Fitting a nanobody to a YceI family protein

An arginine sits on a strand beside a patch of valine and leucine, putting a positive charge next to a greasy surface. It belongs to our target, a YceI family protein from Streptomyces, and the binder is a nanobody. Nothing here is measured: every structure and every outcome is a computed prediction.

The target sequence: MTTKALPAAALPPPPPPAGPDWLPRPGAYTAAPDRCIVELTGRIGPLVTLRRRLVAADASLTVTPEPEHCALSLELTGRPLHGARFTFVSTAIASEDHGSRLTAAGDLALRDGPPTPAVLALRVVERTDDELLVLGVLRLPYRPLHRATGLTLPRTRPADRVRLLVAAEFTCPA

The starting nanobody: QVQLVESGGGLVQVGGSLRLSCVVSGSRFRPYYIGWYRQAPGKRREMVADIFDDLFEDYAGSVKGRFTISRDNAKKTSYLQMNNVKPEDTGVYYCRLYFWGSYWGQGTQVTVSS

Folding the sequences together gives this model.
């Protein structure tokens, strides 16, 4: 016998969360190519800043009532990748701050290379019932990136400074 | 229309402090991804610091530990706090907004004197 479903005592309900729900209604969301900015950024040595715009061939976000069950996938291409395709597919999403901060663990595949664990840090900064603006950052491993694209970084401090930055406006049909 | 207006520049003594501001105006624009650049006389414009919402900050090696970038989304403003300034920090400081395009301010002069 358990009392997990105890009757609500005369206690007041807990106060509502400090802000609105940061996730829109459940559904299948996509970002149009002209509403998805993806940028490869990094420092190449002490004097050179890498900054290259990529193309999001696909950007999909499945929204569920529970943020942890959401799913994100990205497919990237473009001249800086020399025709290679980079893909990220989430396998687990953790949420904080009422869904406005998400951490998407997933698999990153660079060109024909094997999938590698990666983490995409996400911020939902604007939303409506069927739209959201999402910012994201993912750190890229150096050696797979070099093999896939030919990008050469200084040997002393290359890999922890290359990132993908994402700014995407996801929408869902009614 | 996007406009970026820098302010707070001026004369500062070596080892001193100065805070620069960049106000972004326009109904469609928010400073989610903003950076500070500088141009010293006779040199190319170089990145000083940038900030991507609360996801990361990055700094040029020459200013790391001395400068701090920040933002206030409610005021659509980015700040560059410059501490322990050096003569090499002299130049025109520009803010840059990265969103759907690349936008620059007109710059504010910083002059470090001994």
């Amino acid at each position: 016998m358990t009392t997990k479903a105890l009757p609500a005592a005369a206690l007041p309900p807990p106060p509502p969360p400090a802000g609105p729900d940061w996730l829109p209604r459940p559904g299948a969301y996509t970002a149009a190519p002209d509403r998805c900015i993806v940028e490869l950024t990094g420092r190449i040595g002490p004097l050179v800043t890498l900054r290259r715009r990529l193309v999001a061939a696909d950007a999909s976000l499945t929204v569920t009532p529970e943020p942890e069950h959401c799913a994100l996938s990205l497919e990237l291409t473009g001249r800086p990748l020399h025709g290679a395709r980079f893909t990220f597919v989430s396998t687990a999403i953790a949420s904080e701050d009422h869904g406005s901060r998400l951490t998407a663990a997933g698999d990153l595949a660079l060109r024909d290379g094997p999938p590698t664990p990666a983490v995409l840090a996400l911020r939902v900064v604007e939303r409506t019932d069927d739209e959201l603006l999402v910012l994201g950052v993912l750190r890229l491993p150096y050696r797979p990136l070099h093999r896939a694209t030919g990008l050469t970084l200084p040997r002393t401090r290359p890999a922890d400074r290359v990132r993908l930055l994402v700014a995407a406006e996801f929408t869902c049909p009614a | 229309q996007v406009q970026l207006v820098e302010s707070g520049g001026g004369l500062v003594q070596v080892g001193g402090s100065l805070r620069l501001s960049c106000v972004v105006s326009g109904s469609r624009f928010r400073p989610y991804y903003i950076g500070w650049y500088r141009q010293a006389p006779g040199k190319r414009r170089e990145m000083v610091a940038d900030i991507f919402d609360d996801l990361f900050e990055d700094y040029a090696g020459s200013v790391k530990g001395r400068f701090t970038i920040s933002r206030d989304n409610a005021k659509k403003t980015s700040y560059l706090q410059m501490n322990n300034v050096k003569p090499e920090d002299t130049g025109v400081y520009y803010c840059r907004l990265y969103f759907w395009g690349s936008y620059w301010g007109q710059g504010t002069q910083v002059t470090v004197s001994s």

Numbering runs straight along each chain, without an antibody scheme. That arginine is the target's R123, and its greasy neighbours include V125, L133, L135 and V137. Each candidate changes the nanobody and is compared with the running best, initially the starting design.

How do Y33W, F52W, D54E and F99V affect recognition of the target? Predicted recognition suffers. In CDR1, Y33 hydrogen-bonds to the target's E39 and R51. In CDR2, F52 rests on target L135 and L165, and D54 pairs with R101 and R123, while F99 in CDR3 covers target L133. With all four replaced, no reliable complex emerges, and the blame cannot be divided. The starting design stays.

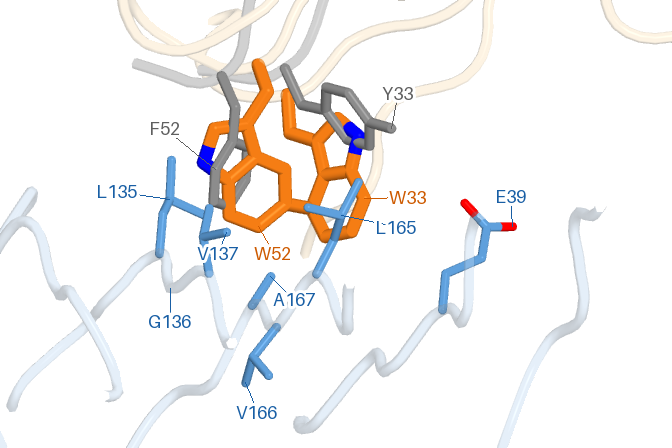
F52W and Y33W near target E39, L135 and L165, with old side chains gray, new ones orange and target residues blue. The close-ups each come from a single predicted structure, whose polar contacts are dashed; the text follows the consensus of the predictions, so the two can differ.

Are F29H, F56D, E57I and S102D positive, negative or null for affinity? Positive, the prediction says. In CDR2, F56 lies against the target's V137, R163 and L165, whereas D56 forms salt bridges with R139 and R163, a natural match for an acid. H29 in CDR1 grazes target E126, though the binder's R30 loses its salt bridge there. Positions 57 and 102 make no lasting contact before or after. No single change can claim the gain, and all four enter the running best.

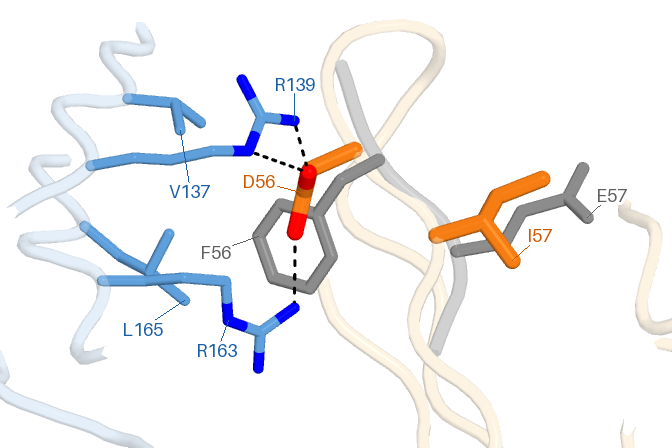
F56D and E57I near target V137, R139, R163 and L165.

Would H29F alone make the binder hold the target any differently? Yes, more weakly, by prediction. Histidine brushes the target's E126, L133 and E169, while phenylalanine finds no stable partner, and the binder's D58 stops leaning on target R163. A polar ring probably suits this acidic edge better, so H29 stays.

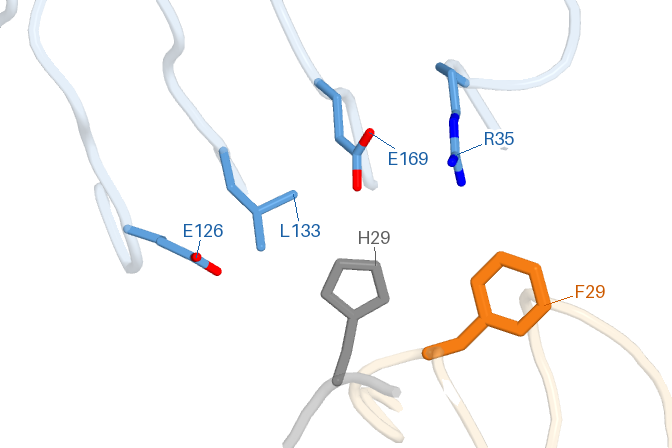
H29F near target R35, E126, L133 and E169.

Is binding enhanced by R28H, R30G, F99K and W100M? No, predicted binding is greatly diminished. In CDR1, R28 sits near a like charge, target R35, and R30 only skims V125 and E126. In CDR3, F99 now covers target I37 and A167, and W100 covers I37, L133 and E169. The variant has no dependable placement. Putting lysine on a nonpolar patch is one plausible cause, and the set is dropped.

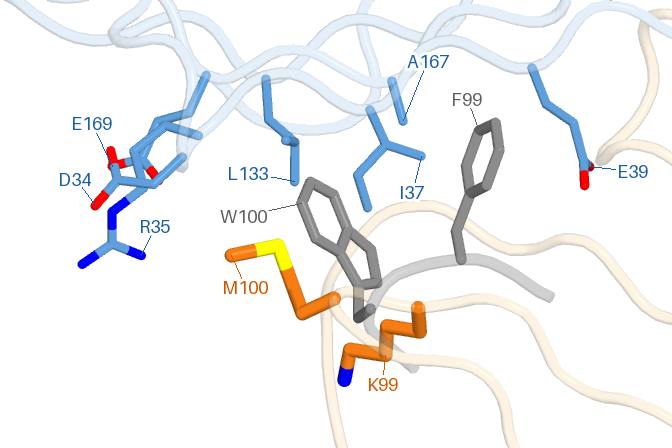
W100M and F99K near target I37, L133, A167 and E169.

What do D50E, L55F, D56H and Y98V do to the interaction? Nothing notable; the modelled interaction holds. In CDR2, E50 trades a salt bridge with target R163 for one with R51, and F55 extends the leucine's contacts to A121 and L122. H56 gives up the aspartate's salt bridges but hydrogen-bonds to R163. In CDR3, V98 loses the tyrosine's contact with target R51. Gains and losses may cancel, and the running best stands.

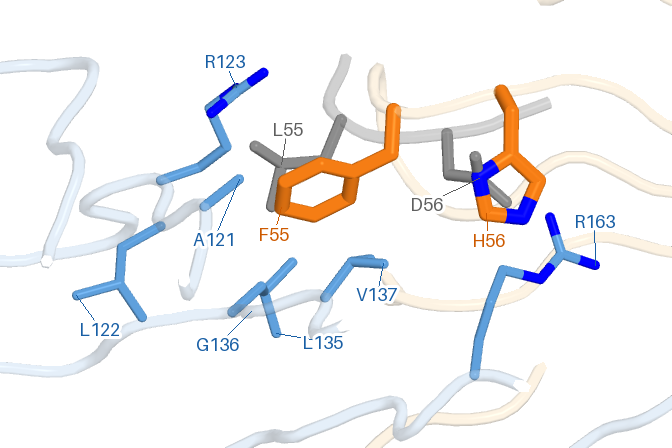
L55F and D56H near target A121, L122, R123 and R163.

What happens to recognition with H29N, D53V, L55V and D56L? It is predicted to suffer badly. The binder's D53 pairs with target R123 and D56 with R139 and R163, while L55 lies across L135 to V137 and H29 makes only light contact. No convincing complex forms after the changes. Removing two acids that face arginines is a likely contributor, and nothing is kept.

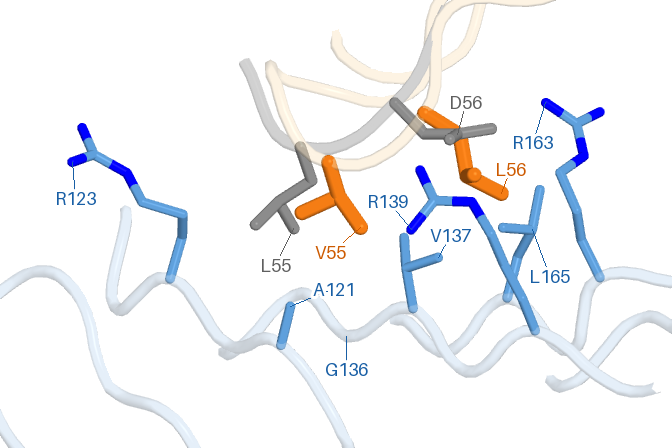
L55V and D56L, laid onto the earlier design's pose, near target R123, V137, R139 and R163.

How does F99S rate for affinity? Strongly negative, in the computed comparison. The phenylalanine covers the target's I37 and A167, and with serine the binder no longer docks convincingly. Because this change comes alone, it suggests that position 99 needs a sizeable nonpolar side chain. F99 stays.

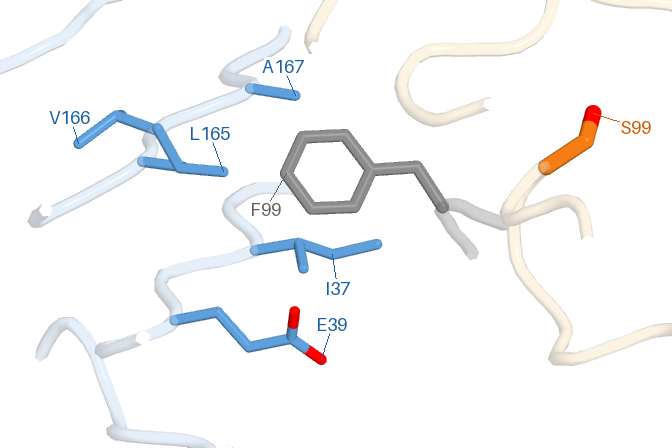
F99S, laid onto the earlier design's pose, near target I37, L165 and A167.

Would D56Y with W100M alter the binder's grip? Yes, the expected grip is weaker. Y56 keeps a hydrogen bond to target R163 but cannot form the aspartate's salt bridges. M100 retains the tryptophan's contact with target I37 and loses L133 and E169. Either loss could matter, and neither change is adopted.

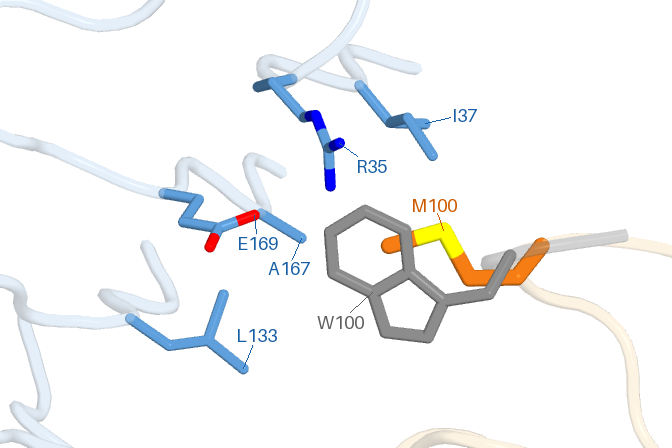
W100M near target I37, L133 and E169.

Do R28K, Y59D, Y98L and W100D enhance binding? Yes, predicted binding is enhanced. K28 no longer sits near the target's R35, which may ease repulsion. D59 in CDR2 keeps the tyrosine's backbone hydrogen bond to target R43. In CDR3, position 98 moves from target R51 to I37 and E39, and D100 keeps just a trace of the tryptophan's contact with I37. The binder's M47 and A60 also gain contacts, with target T49 and R43. The credit belongs to the group, which becomes the running best.

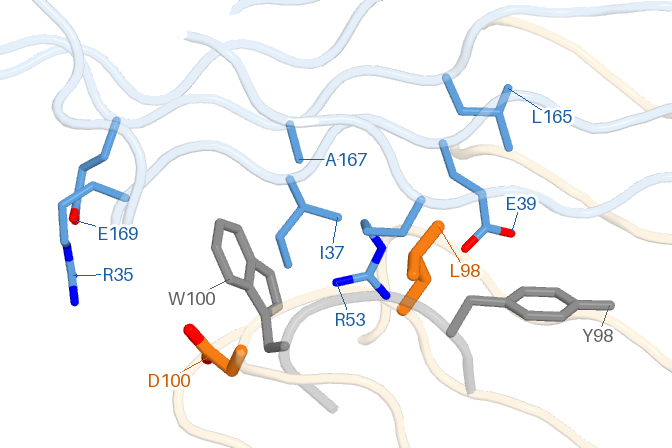
W100D and Y98L near target R35, I37, E39 and A167.

What is the effect of D56P, D58E, D59L and L98W on the interaction? The modelled interaction loosens sharply. The binder's D56 pairs with target R163, D58 with R161 and R163, and D59 bonds to R43 through its backbone, while L98 rests on I37 and E39. The variant finds no credible fit. Proline could distort CDR2 and tryptophan could crowd CDR3, but these are guesses. All four are discarded.

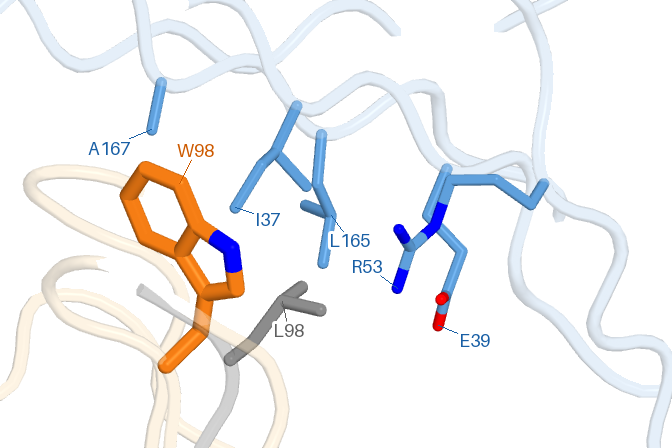
L98W, laid onto the earlier design's pose, near target I37, E39 and A167.

How does F99L influence recognition? Computed recognition suffers. Phenylalanine covers the target's I37 and A167, whereas leucine hardly reaches I37. The binder's Y32 also loses target L133, and D58 loses its salt bridge with R163. In this pose, leucine seems too small for the job, so F99 remains.

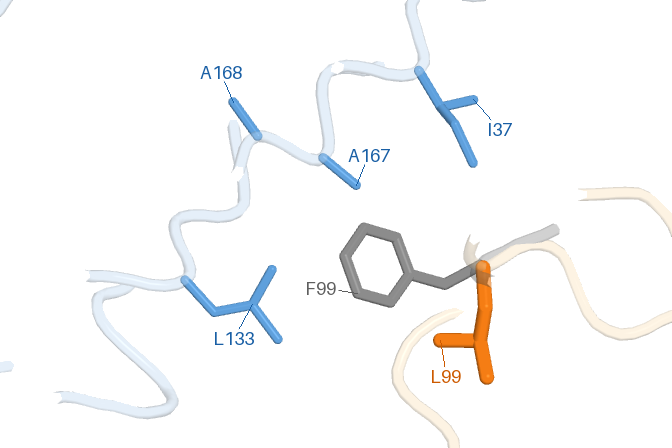
F99L near target I37, L133 and A167.

Is Y32V positive, negative or null for affinity? Positive, as modelled. In CDR1, the tyrosine lies on the target's V125, L133 and L135 and hydrogen-bonds to E126. With valine the whole binder shifts, and V32 meets R123, V125 and L135. The binder's F52 and D53 now press against target R123, and H29 settles on E126, while D53 and L55 leave L135. The gain may come from this new seating, and V32 is carried forward.

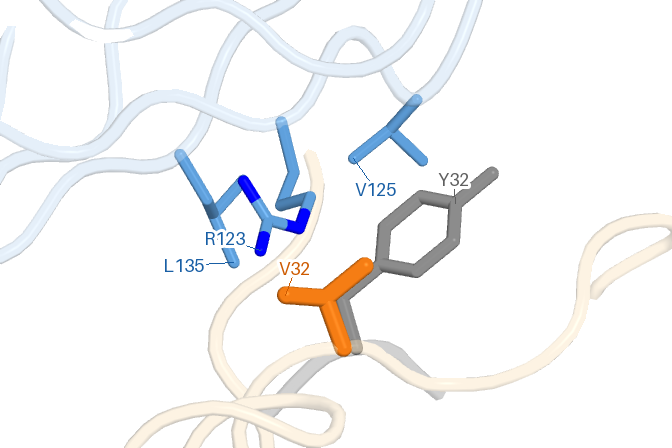
Y32V near target R123, V125 and L135, with the old binder laid onto the new pose.

Would H29F with D100W leave binding any different? Yes, it is predicted to be far weaker. F29 loses the histidine's contact with target E126. Where D100 only brushes target R35 and L133, W100 spreads over both, plus I37 and A167 to E169. But the binder shifts again, and its V32 and F52 come off target R123. A wider footprint at one position does not ensure a better complex, and the pair is dropped.

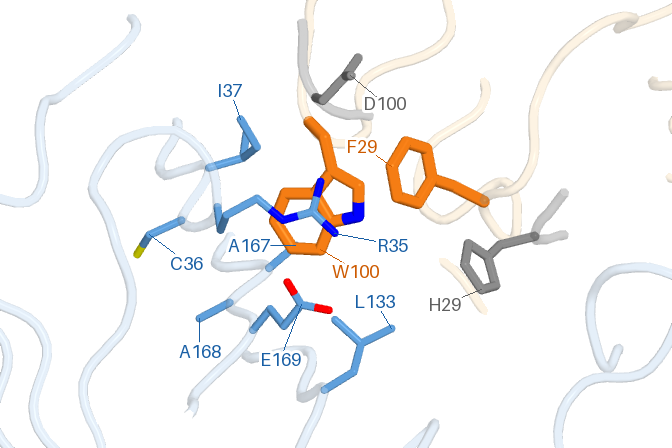
D100W and H29F near target R35, I37, L133 and E169, with the old binder laid onto the new pose.

Is binding enhanced by P31L with F99L? Yes, according to the prediction. Position 31 in CDR1 makes no lasting contact as either residue. F99 by now rests on the target's V125 and L133, and L99 keeps both, while H29 gains a hydrogen bond to target E126. Leucine may suit this patch better than the earlier one, or losing proline may let CDR1 adjust; the contacts cannot separate the two. Both changes join the running best.

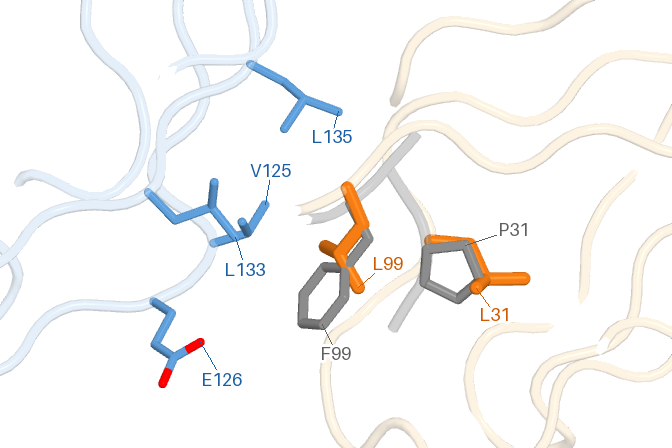
F99L and P31L near target V125, E126, L133 and L135.

What does D54Y do to the interaction? It is expected to loosen it severely. The aspartate in CDR2 forms salt bridges with the target's R101 and R123, and with tyrosine no trustworthy complex appears. A compact acid between these arginines looks like an anchor, so D54 stays.

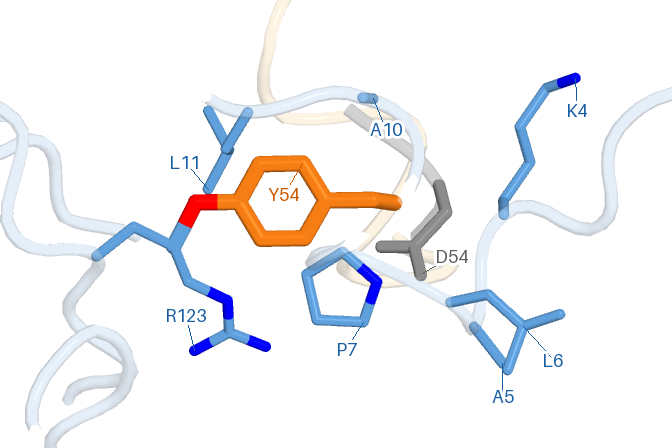
D54Y near target R123 and the N-terminal residues K4, L6 and P7.

How do V32F and D59N affect recognition? Predicted recognition looks essentially the same. F32 meets the target's R123, V125 and L135 just as valine does, which suggests that small size is not essential here. N59 keeps only a faint touch on target R43 in place of the backbone hydrogen bond. The binder's L55 gains target A121, while D53 loses R101 and L99 loses L133. The running best is unchanged.

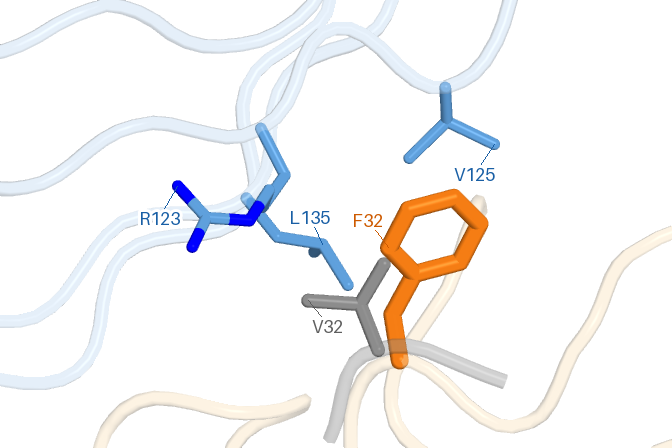
V32F near target R123, V125 and L135.

The best design overall is the candidate that adds P31L and F99L. It also carries R28K, F29H, Y32V, F56D, E57I, Y59D, Y98L, W100D and S102D, and is predicted to bind far better than the start, with a confidently modelled interface.

Its sequence: QVQLVESGGGLVQVGGSLRLSCVVSGSKHRLVYIGWYRQAPGKRREMVADIFDDLDIDDAGSVKGRFTISRDNAKKTSYLQMNNVKPEDTGVYYCRLLLDGDYWGQGTQVTVSS

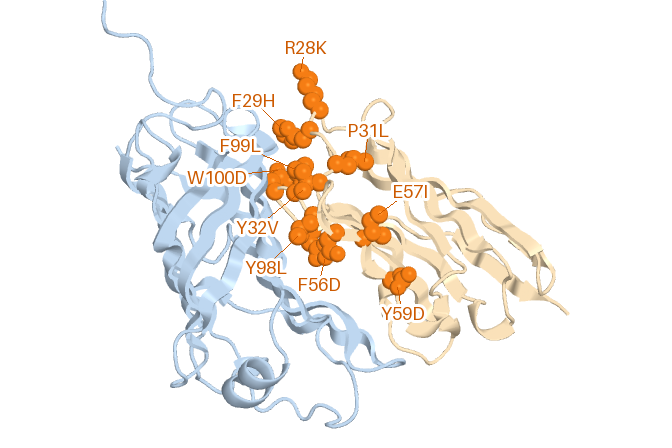
The whole final complex, with the target pale blue, the binder pale orange and side chains that differ from the start as orange spheres.

Against this target, the predictions favor acids in CDR2 facing the arginines: the binder's D53 and D54 at R101 and R123, D50 at R163, and D58 at R43 and R161. Of these, only D54 is tested alone. They also favor nonpolar side chains on the greasy strands, with binder positions 32 and 52 against target L135 and the stem of R123, Y33 on L165, L98 on I37 and A167, and L99 on V125 and L133. At the edge, they favor histidine at binder position 29, beside target E126.

In the binder, they argue against tyrosine at 54, serine at 99 and phenylalanine at 29, and prefer valine to tyrosine at 32. Choose the side chain at 99 for the patch it actually faces, and avoid adding bulk merely to cover more surface, especially if it pulls the binder off the target's R123.